# Tuning an antibody Fv against a DUF1284 domain-containing protein

Target, a DUF1284 domain-containing protein: MSRLRGHHLICLNFFKGEGYSEDFVENLRRVVSDSEIEVVFGADDVCERCPYLKDGVCSYSESAEEEVTELDQMAYRLLSTYPGQRTTWHEVKEKLPEIMRTWKEFACSECDWKTVCEEHEEWKKY

Starting Fv: VH: QVQLVQSGAEVKKPGASVKVSCKAFGYNFDVYAMHWVRQAPGQGLEWVGWIRPFTGYTRYAQKFQGRVTMTRDTSISTAYMELSRLRSDDTAVYYCARGPFPGEGKGSSWGQGTMVTVSS VL: DIQMTQSPSSVSASVGDRVTIACQASQYIRNRLNWYQQRPGKAPQLLIYKATNLQSGVPSRFSGSGSGTDFTLTINSLQPEDFATYYCQQSDRVSSTFGGGTKLEIK

This is the structural model for those sequences.
């Protein structure tokens, strides 16, 4: 069972084998193949192999952890879930049609990975 | 269409406070940050801060830290900026602006401005 | 806060001219640089976002270039409506910052 923070529940549906490093990408492949999810707060199983994880927080930019925390809170609202709950990729994917317009406006517009996600057939559907 | 409508002009004495409102139309208010920018007569643009309506999180320019408070009421799609301990050099037009945003047929939008005059 | 330095502070030009306006950040800001146009008595309007992307409805005679700390706004074949003040703005930090502005005047 993979432990995932809010924005990873949504964004990893569009994973195409690209990321910050080979170790990060390899870990992402493991996480997305695990059908069972525990929703968590803060640094998760994806963050464990991220080169930007420093002292339990994201260091991608000066404000990165604040930004990702806000993304997580919107993801919890959109998915009607919260830390401590369990879910599956199937259940998350069922909600994508109703949430993705809002998620694209809230999260994807300024995302450095947008050009990667835009090429994903599932992302294009919404 | 995206539209931001601000409250009317204010005349204040030094030491007072002012609260300017900005009502948003035509978009999901929760989704976009709201910025506040001021412009003194004949001067350039000066960023005051932003509020993220979804969470209520704020950031203020260092110059205004301790004197500015930004709030919102999501039920009426309205942002507020309150500036306290006013001085004559706070005389300016205060704008609200939805941040610059690529894409879906809508761009950055600015309110019409609110003139705040601080005089004895 | 990051300081944004615009140059020149003003420029005189004729209709049909090509004008360039520079903006320099005191620290690396990636491509998180926006350009605004402000006509007298009006609110500013976005022209360029993320250094090079033209906002919807903005004429193609406007273009942006640069990354890191050095950025340029170019206006090709000036039109009468282009005489205004132009501002750059960094959006790479939690705090945002405007440049001092460049007033474009008719010669």
């Amino acid at each position: 069972m993979s432990r995932l923070r809010g924005h990873h529940l949504i964004c990893l549906n569009f994973f195409k084998g690209e990321g910050y490093s080979e170790d990060f990408v390899e870990n992402l492949r493991r996480v997305v193949s695990d059908s069972e999810i525990e929703v968590v707060f803060g640094a998760d199983d994806v963050c464990e192999r991220c080169p930007y994880l420093k002292d339990g927080v994201c260091s991608y930019s000066e404000s990165a952890e604040e930004e990702v925390t806000e993304l997580d809170q919107m993801a919890y609202r959109l998915l009607s879930t919260y830390p401590g709950q369990r879910t599956t990729w199937h259940e998350v994917k069922e909600k994508l049609p109703e949430i993705m317009r809002t998620w694209k406006e809230f999260a994807c517009s300024e995302c450095d990975w947008k050009t990667v996600c835009e090429e994903h057939e599932e992302w294009k559907k919404y | 269409q995206v539209q931001l409508v601000q409250s009317g002009a204010e005349v204040k004495k030094p030491g007072a406070s002012v609260k300017v409102s900005c009502k948003a139309f035509g978009y999901n208010f929760d989704v976009y940050a709201m910025h506040w920018v001021r412009q003194a007569p004949g001067q350039g643009l000066e960023w005051v801060g932003w509020i993220r309506p979804f969470t209520g999180y704020t950031r203020y320019a260092q110059k205004f830290q301790g004197r500015v408070t930004m709030t919102r009421d999501t039920s009426i799609s309205t942002a507020y900026m309150e500036l306290s301990r006013l001085r004559s050099d706070d005389t300016a037009v205060y704008y609200c602006a939805r941040g610059p945003f690529p894409g879906e047929g809508k761009g950055s939008s600015w309110g019409q401005g609110t003139m705040v005059t601080v005089s004895s | 806060d990051i300081q944004m330095t615009q140059s020149p502070s003003s420029v005189s030009a004729s209709v049909g001219d090509r004008v360039t306006i520079a903006c320099q950040a005191s620290q690396y800001i990636r491509n998180r640089l926006n350009w605004y146009q402000q006509r007298p008595g009006k609110a500013p309007q976005l022209l360029i976002y993320k250094a090079t992307n033209l906002q919807s409805g903005v004429p193609s005679r406007f273009s942006g270039s640069g990354s890191g700390t050095d950025f340029t706004l170019t206006i090709n074949s000036l039109q009468p409506e282009d005489f205004a003040t132009y501002y750059c703005q960094q959006s790479d930090r939690v705090s945002s910052t405007f440049g001092g502005g460049t007033k474009l005047e008719i010669k």

The site is mostly helical and strongly acidic. One stretch supplies E66, E67 and E70 alongside L71, Q73, M74 and R77, another supplies T102, E105, F106 and S109, and loops add S63, E110 and D112.

Binder residues carry H: for the heavy chain or L: for the light chain, while target residues have no prefix. Numbering runs sequentially along each chain and follows no antibody scheme. All structures and outcomes here are computed, and none comes from an assay.

## Trial 1: H:F54V + L:V94L

If H:F54V + L:V94L is made, binding is predicted to be poorer than with the parent sequence, meaning the best design so far. In the parent, H:F54 of CDR-H2 lies against Q73, M74, R77 and F106, and L:V94 of CDR-L3 rests on S63. The variant cannot be placed reliably. Valine probably covers less of that patch than phenylalanine, but either substitution could be responsible.

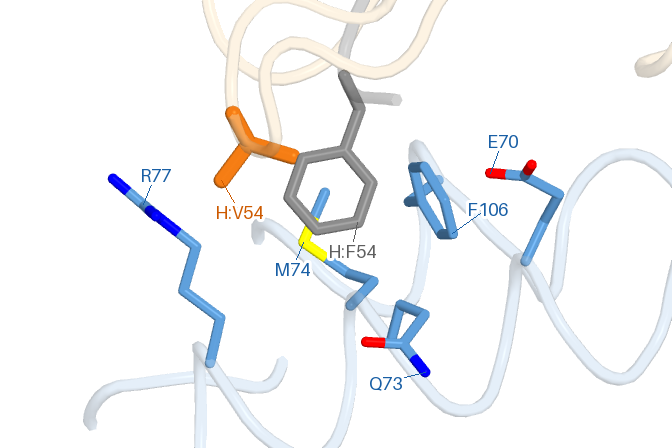
H:F54V near Q73, M74, R77 and F106, with the old side chain gray, the new one orange and target residues blue. The close-ups each come from a single predicted structure, whose polar contacts are dashed; the text goes by what most predictions agree on, which may be fewer bonds.

## Trial 2: H:R52Y + H:P102T

With H:R52Y + H:P102T engineered in, the target is expected to find the Fv a far looser partner. H:R52 in CDR-H2 packs against E70 and forms a salt bridge with it, whereas H:P102 in CDR-H3 only grazes S109 and E110. No dependable pose emerges. The lost charge is the likelier culprit, though this pair cannot establish that.

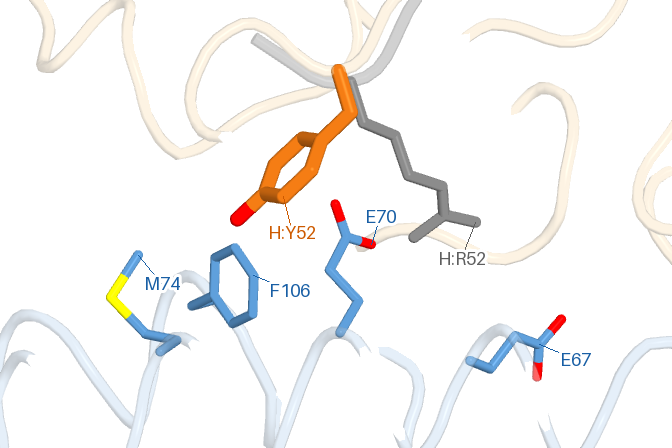
H:R52Y overlaid on the parent's pose, with E67, E70, M74 and F106.

## Trial 3: H:R52Y + H:T55V

Predicted binding after H:R52Y + H:T55V is far worse than that of the parent sequence. H:T55, also in CDR-H2, touches E70 and hydrogen bonds to it. Valine has a similar shape but no hydroxyl, so the pair removes two polar partners of the same carboxylate. Where the variant would sit is uncertain.

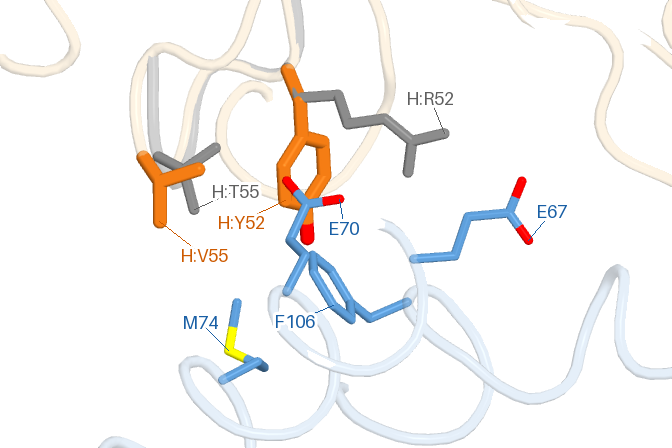
H:R52Y + H:T55V overlaid on the parent's pose, near E67, E70, M74 and F106.

## Trial 4: H:R52Y

If H:R52Y is made alone, binding is predicted to be far poorer, again without a trustworthy pose. This substitution is therefore enough for a large loss, and the separate effects of H:P102T and H:T55V remain unknown. A bulky, neutral phenol presumably cannot stand in for arginine against E70.

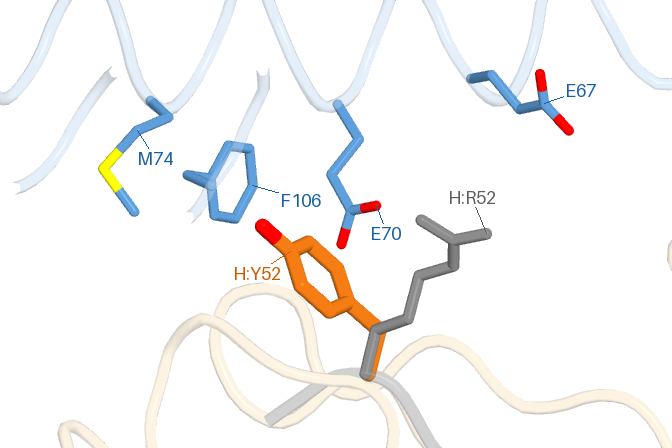
H:R52Y laid onto the parent's pose beside E67, E70, M74 and F106.

## Trial 5: L:V94D

L:V94D is predicted to give the target a tighter partner. Simple packing against S63 becomes a hydrogen bond, although the new carboxylate sits close to the like-charged E67. Elsewhere, L:R93 gains salt bridges with E67 and D112, and H:Y57 settles against E66. These gains seem to outweigh the repulsion, and L:V94D joins the parent sequence.

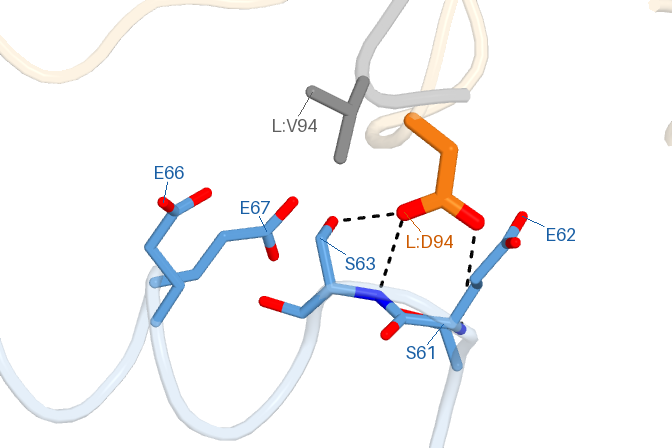
L:V94D with S61, E62, S63, E66 and E67.

## Trial 6: H:R52N

Computed binding after H:R52N is far worse than that of the updated parent. Asparagine can donate hydrogen bonds, but it is short and uncharged, and the variant finds no convincing placement. Polarity alone apparently does not replace the salt bridge to E70.

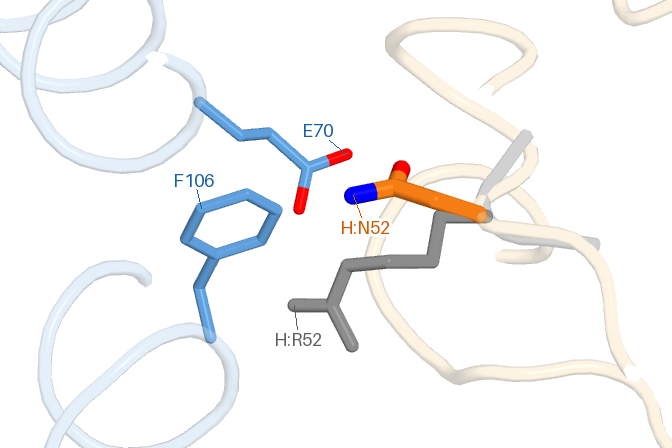
H:R52N superimposed on the parent's pose, next to E70 and F106.

## Trial 7: H:F54L

If H:F54L is made, binding is expected to be poorer. Leucine keeps the contacts with Q73, M74 and F106 but loses R77. A flat aromatic ring probably spans this patch better than a branched aliphatic group.

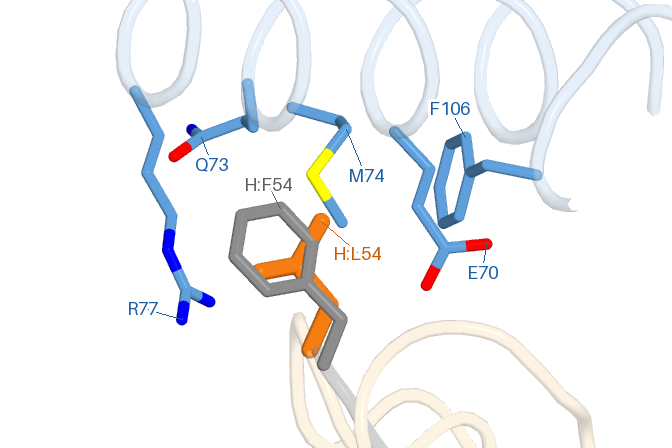
H:F54L among E70, Q73, M74, R77 and F106.

## Trial 8: H:Y57R

With H:Y57R engineered in, the target is predicted to find the Fv a tighter partner. The CDR-H2 tyrosine merely leans on E66, while arginine forms salt bridges with both E66 and E70. A long cationic side chain suits two glutamates one helical turn apart, which plausibly more than repays the loss of the bridge between L:R93 and E67. H:Y57R is carried forward.

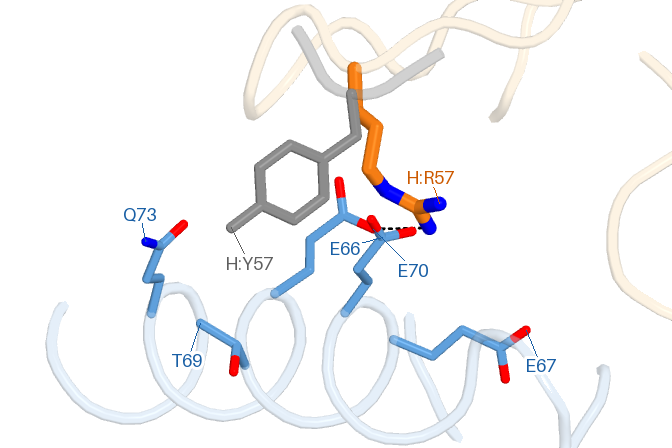
H:Y57R alongside E66, E67, T69, E70 and Q73.

## Trial 9: H:F54M

Modelled binding after H:F54M is far worse than that of the parent sequence. Yet methionine retains Q73, M74, R77 and F106 and adds E70, while H:R57 gains packing against E66 and E70. The contacts do not explain the drop. Trading a rigid ring for a flexible chain may be part of it.

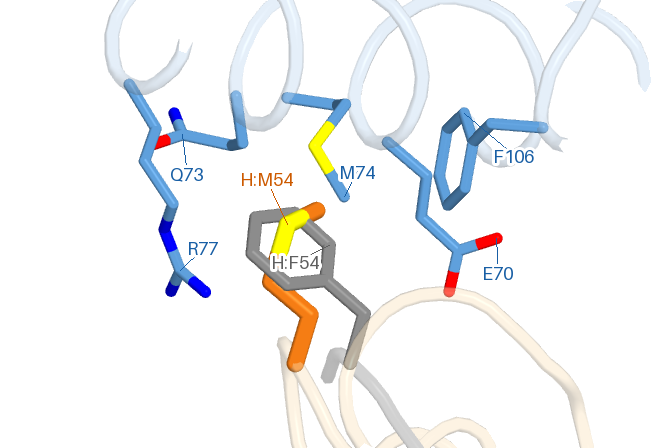
H:F54M with E70, Q73, M74, R77 and F106.

## Trial 10: L:D94G

If L:D94G is made, binding is predicted to be poorer. Glycine gives up the hydrogen bond to S63 and makes no lasting target contact, and L:R93 loses its salt bridge with D112. Relieving the repulsion near E67 apparently does not compensate, and glycine may also loosen CDR-L3.

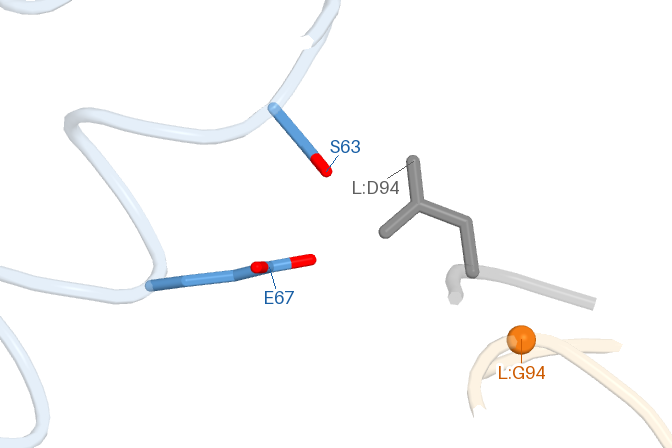
L:D94G beside S63 and E67.

## Trial 11: H:F54A

H:F54A is expected to leave the target with a far looser partner. The variant has no well-defined pose. A methyl group presumably leaves bare most of the surface that the ring covers on Q73, M74, R77 and F106.

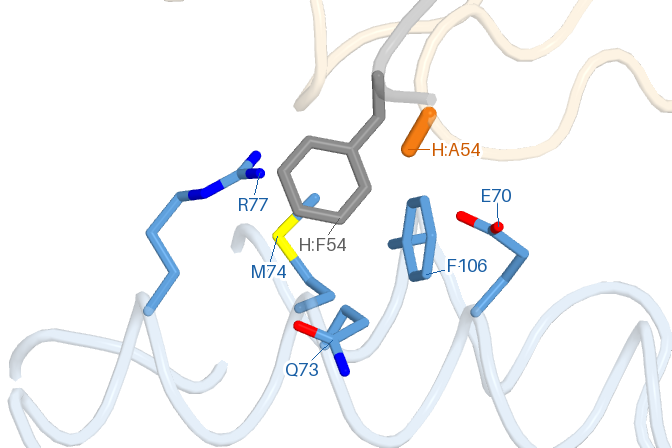
H:F54A near E70, Q73, M74, R77 and F106.

## Trial 12: H:F54E + L:R93H

Predicted binding after H:F54E + L:R93H is far worse than the parent's, and the complex cannot be modelled with confidence. Glutamate would put a negative charge by M74 and F106, close to E70. L:R93 touches S61 and pairs with D112, a salt bridge that a mostly neutral histidine is unlikely to keep. Their shares of the loss cannot be separated.

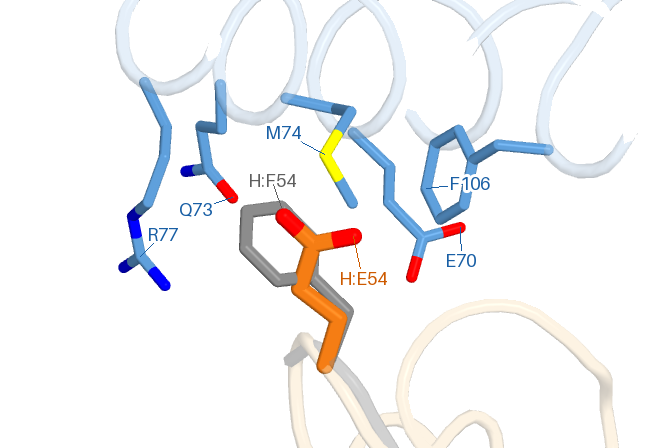
H:F54E overlaid on the parent's pose, among E70, Q73, M74, R77 and F106.

## Trial 13: H:V31I + H:E104L

If H:V31I + H:E104L is made, binding is expected to be comparable. In CDR-H1, isoleucine keeps valine's contacts with E105 and F106 and reaches T102. In CDR-H3, leucine gives up the salt bridge from H:E104 to K114 and finds no stable replacement. H:R52, H:R57 and H:P100 gain packing against F106, E66 and E110, respectively. The effects may cancel or may all be small, and the parent sequence stays as it is.

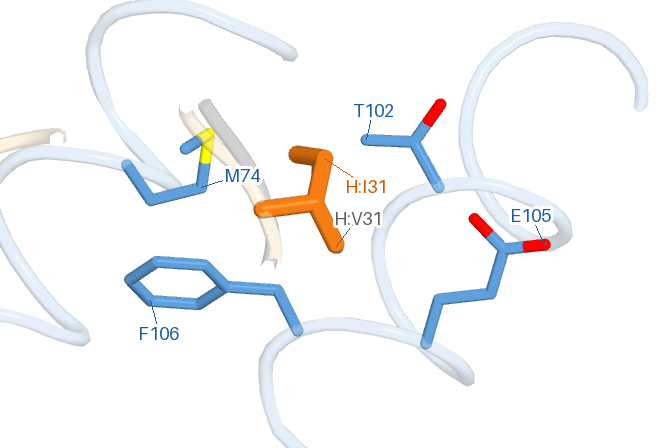
H:V31I with M74, T102, E105 and F106.

## Trial 14: H:R52Y

With H:R52Y engineered into the current parent, the target is predicted to find it a far looser partner. As before, no reliable pose results. H:R57 now offers E70 another positive charge, but that evidently does not make tyrosine tolerable at H:52.

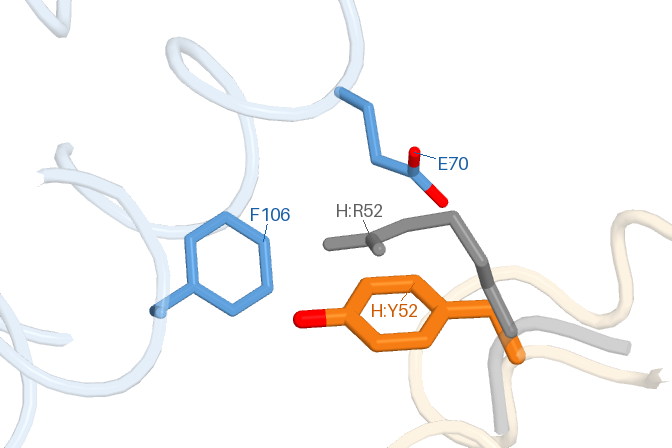
H:R52Y next to E70 and F106.

## Trial 15: H:D30L + H:E104R

Computed binding after H:D30L + H:E104R is better than that of the parent sequence. H:D30 in CDR-H1, paired with R77 in the starting design, only brushes F106 by this stage, and leucine makes light contact with M74, R77 and F106. The charge reversal at H:104 exchanges a salt bridge with K114 for one with E67.

The pose also shifts. H:R52 adds a bridge to E66, H:R57 packs against E66 but loses its bridge to E70, and H:F54 trades F106 for E70. L:R32 loses its hydrogen bond to the E110 backbone. Another cation facing the acidic helix is an appealing explanation, but neither substitution is tested alone. Both are carried forward.

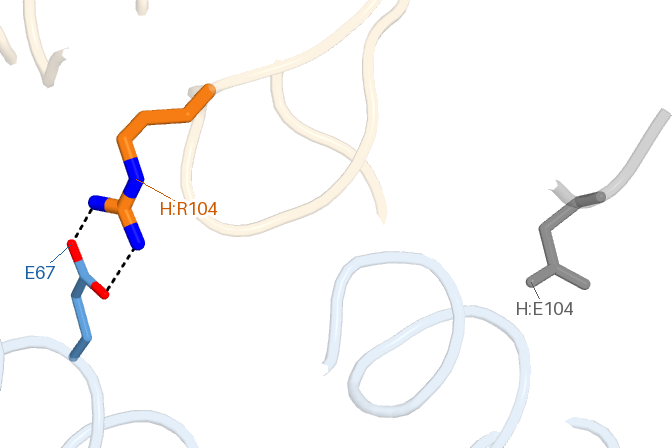
H:E104R beside E67, with the previous binder laid onto the new pose.

## Trial 16: H:V31W + H:R52T

If H:V31W + H:R52T is made, binding is predicted to be poorer. Tryptophan adds M74 and T102 to valine's contacts with E105 and F106. Threonine hydrogen bonds to E70 in place of arginine's salt bridges with E66 and E70.

Around them, H:R57 switches its bridge from E66 to E70, H:F54 moves from E70 back to F106, H:T55 gains a backbone hydrogen bond to E70, and L:D94 is no longer close to E67. The lost charge pairing probably outweighs the extra packing, although the tryptophan's own effect is unknown.

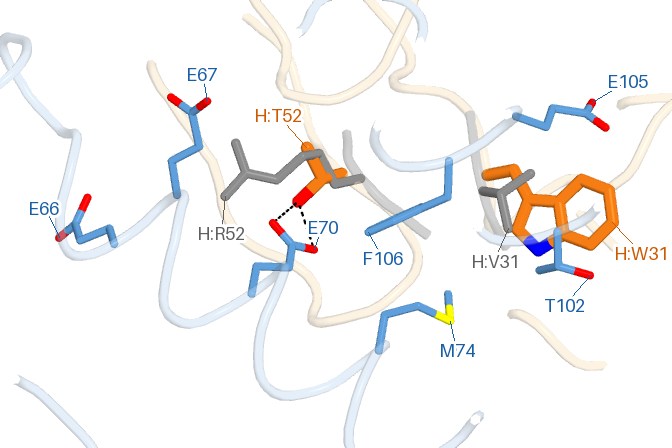
H:V31W + H:R52T with E66, E70, M74, T102, E105 and F106.

## Trial 17: H:N28T

With H:N28T engineered in, the target is expected to find the Fv an essentially unchanged partner. This CDR-H1 position swaps a glancing contact with T102 for one with E105, consistent with a place on the rim of the interface. The substitution is not kept.

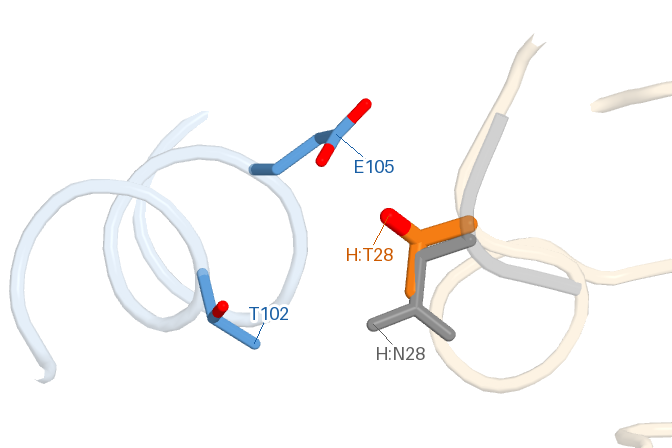
H:N28T near T102 and E105.

## The best design and what the target wants

The top-ranked design carries H:D30L + H:Y57R + H:E104R + L:V94D. It is predicted to bind far better than the starting Fv, and its interface is modelled with confidence.

Final Fv: VH: QVQLVQSGAEVKKPGASVKVSCKAFGYNFLVYAMHWVRQAPGQGLEWVGWIRPFTGRTRYAQKFQGRVTMTRDTSISTAYMELSRLRSDDTAVYYCARGPFPGRGKGSSWGQGTMVTVSS VL: DIQMTQSPSSVSASVGDRVTIACQASQYIRNRLNWYQQRPGKAPQLLIYKATNLQSGVPSRFSGSGSGTDFTLTINSLQPEDFATYYCQQSDRDSSTFGGGTKLEIK

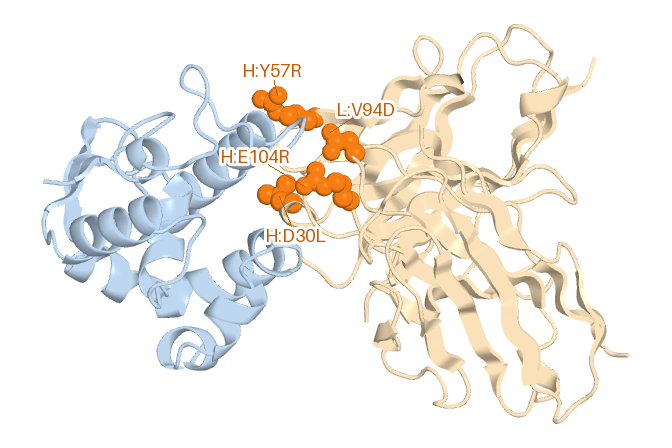
The whole final complex, with the target pale blue, the binder pale orange and side chains that differ from the start as orange spheres.

The predictions favor positive charge facing E66, E67 and E70. Arginine has the clearest support at H:52 and H:57, while H:R104 is supported only together with H:L30. They also favor phenylalanine at H:54, against Q73, M74 and R77, and aspartate at L:94, where it hydrogen bonds to S63 despite the acidic surroundings.

Other positions fill out the modelled interface without having been varied alone. H:T55 and H:Y32 hydrogen bond to E70 and E105, respectively. H:F101 lies against E67, E70, L71 and F106, flanked by H:P100 and H:P102, and H:V31 provides nonpolar packing on E105 and F106.

The predictions argue against neutral replacements for H:R52, smaller or more flexible side chains at H:54, and glycine at L:94. Extra contacts alone are no reason to accept a substitution, since methionine at H:54 touches more target residues than phenylalanine and is still predicted to bind far worse.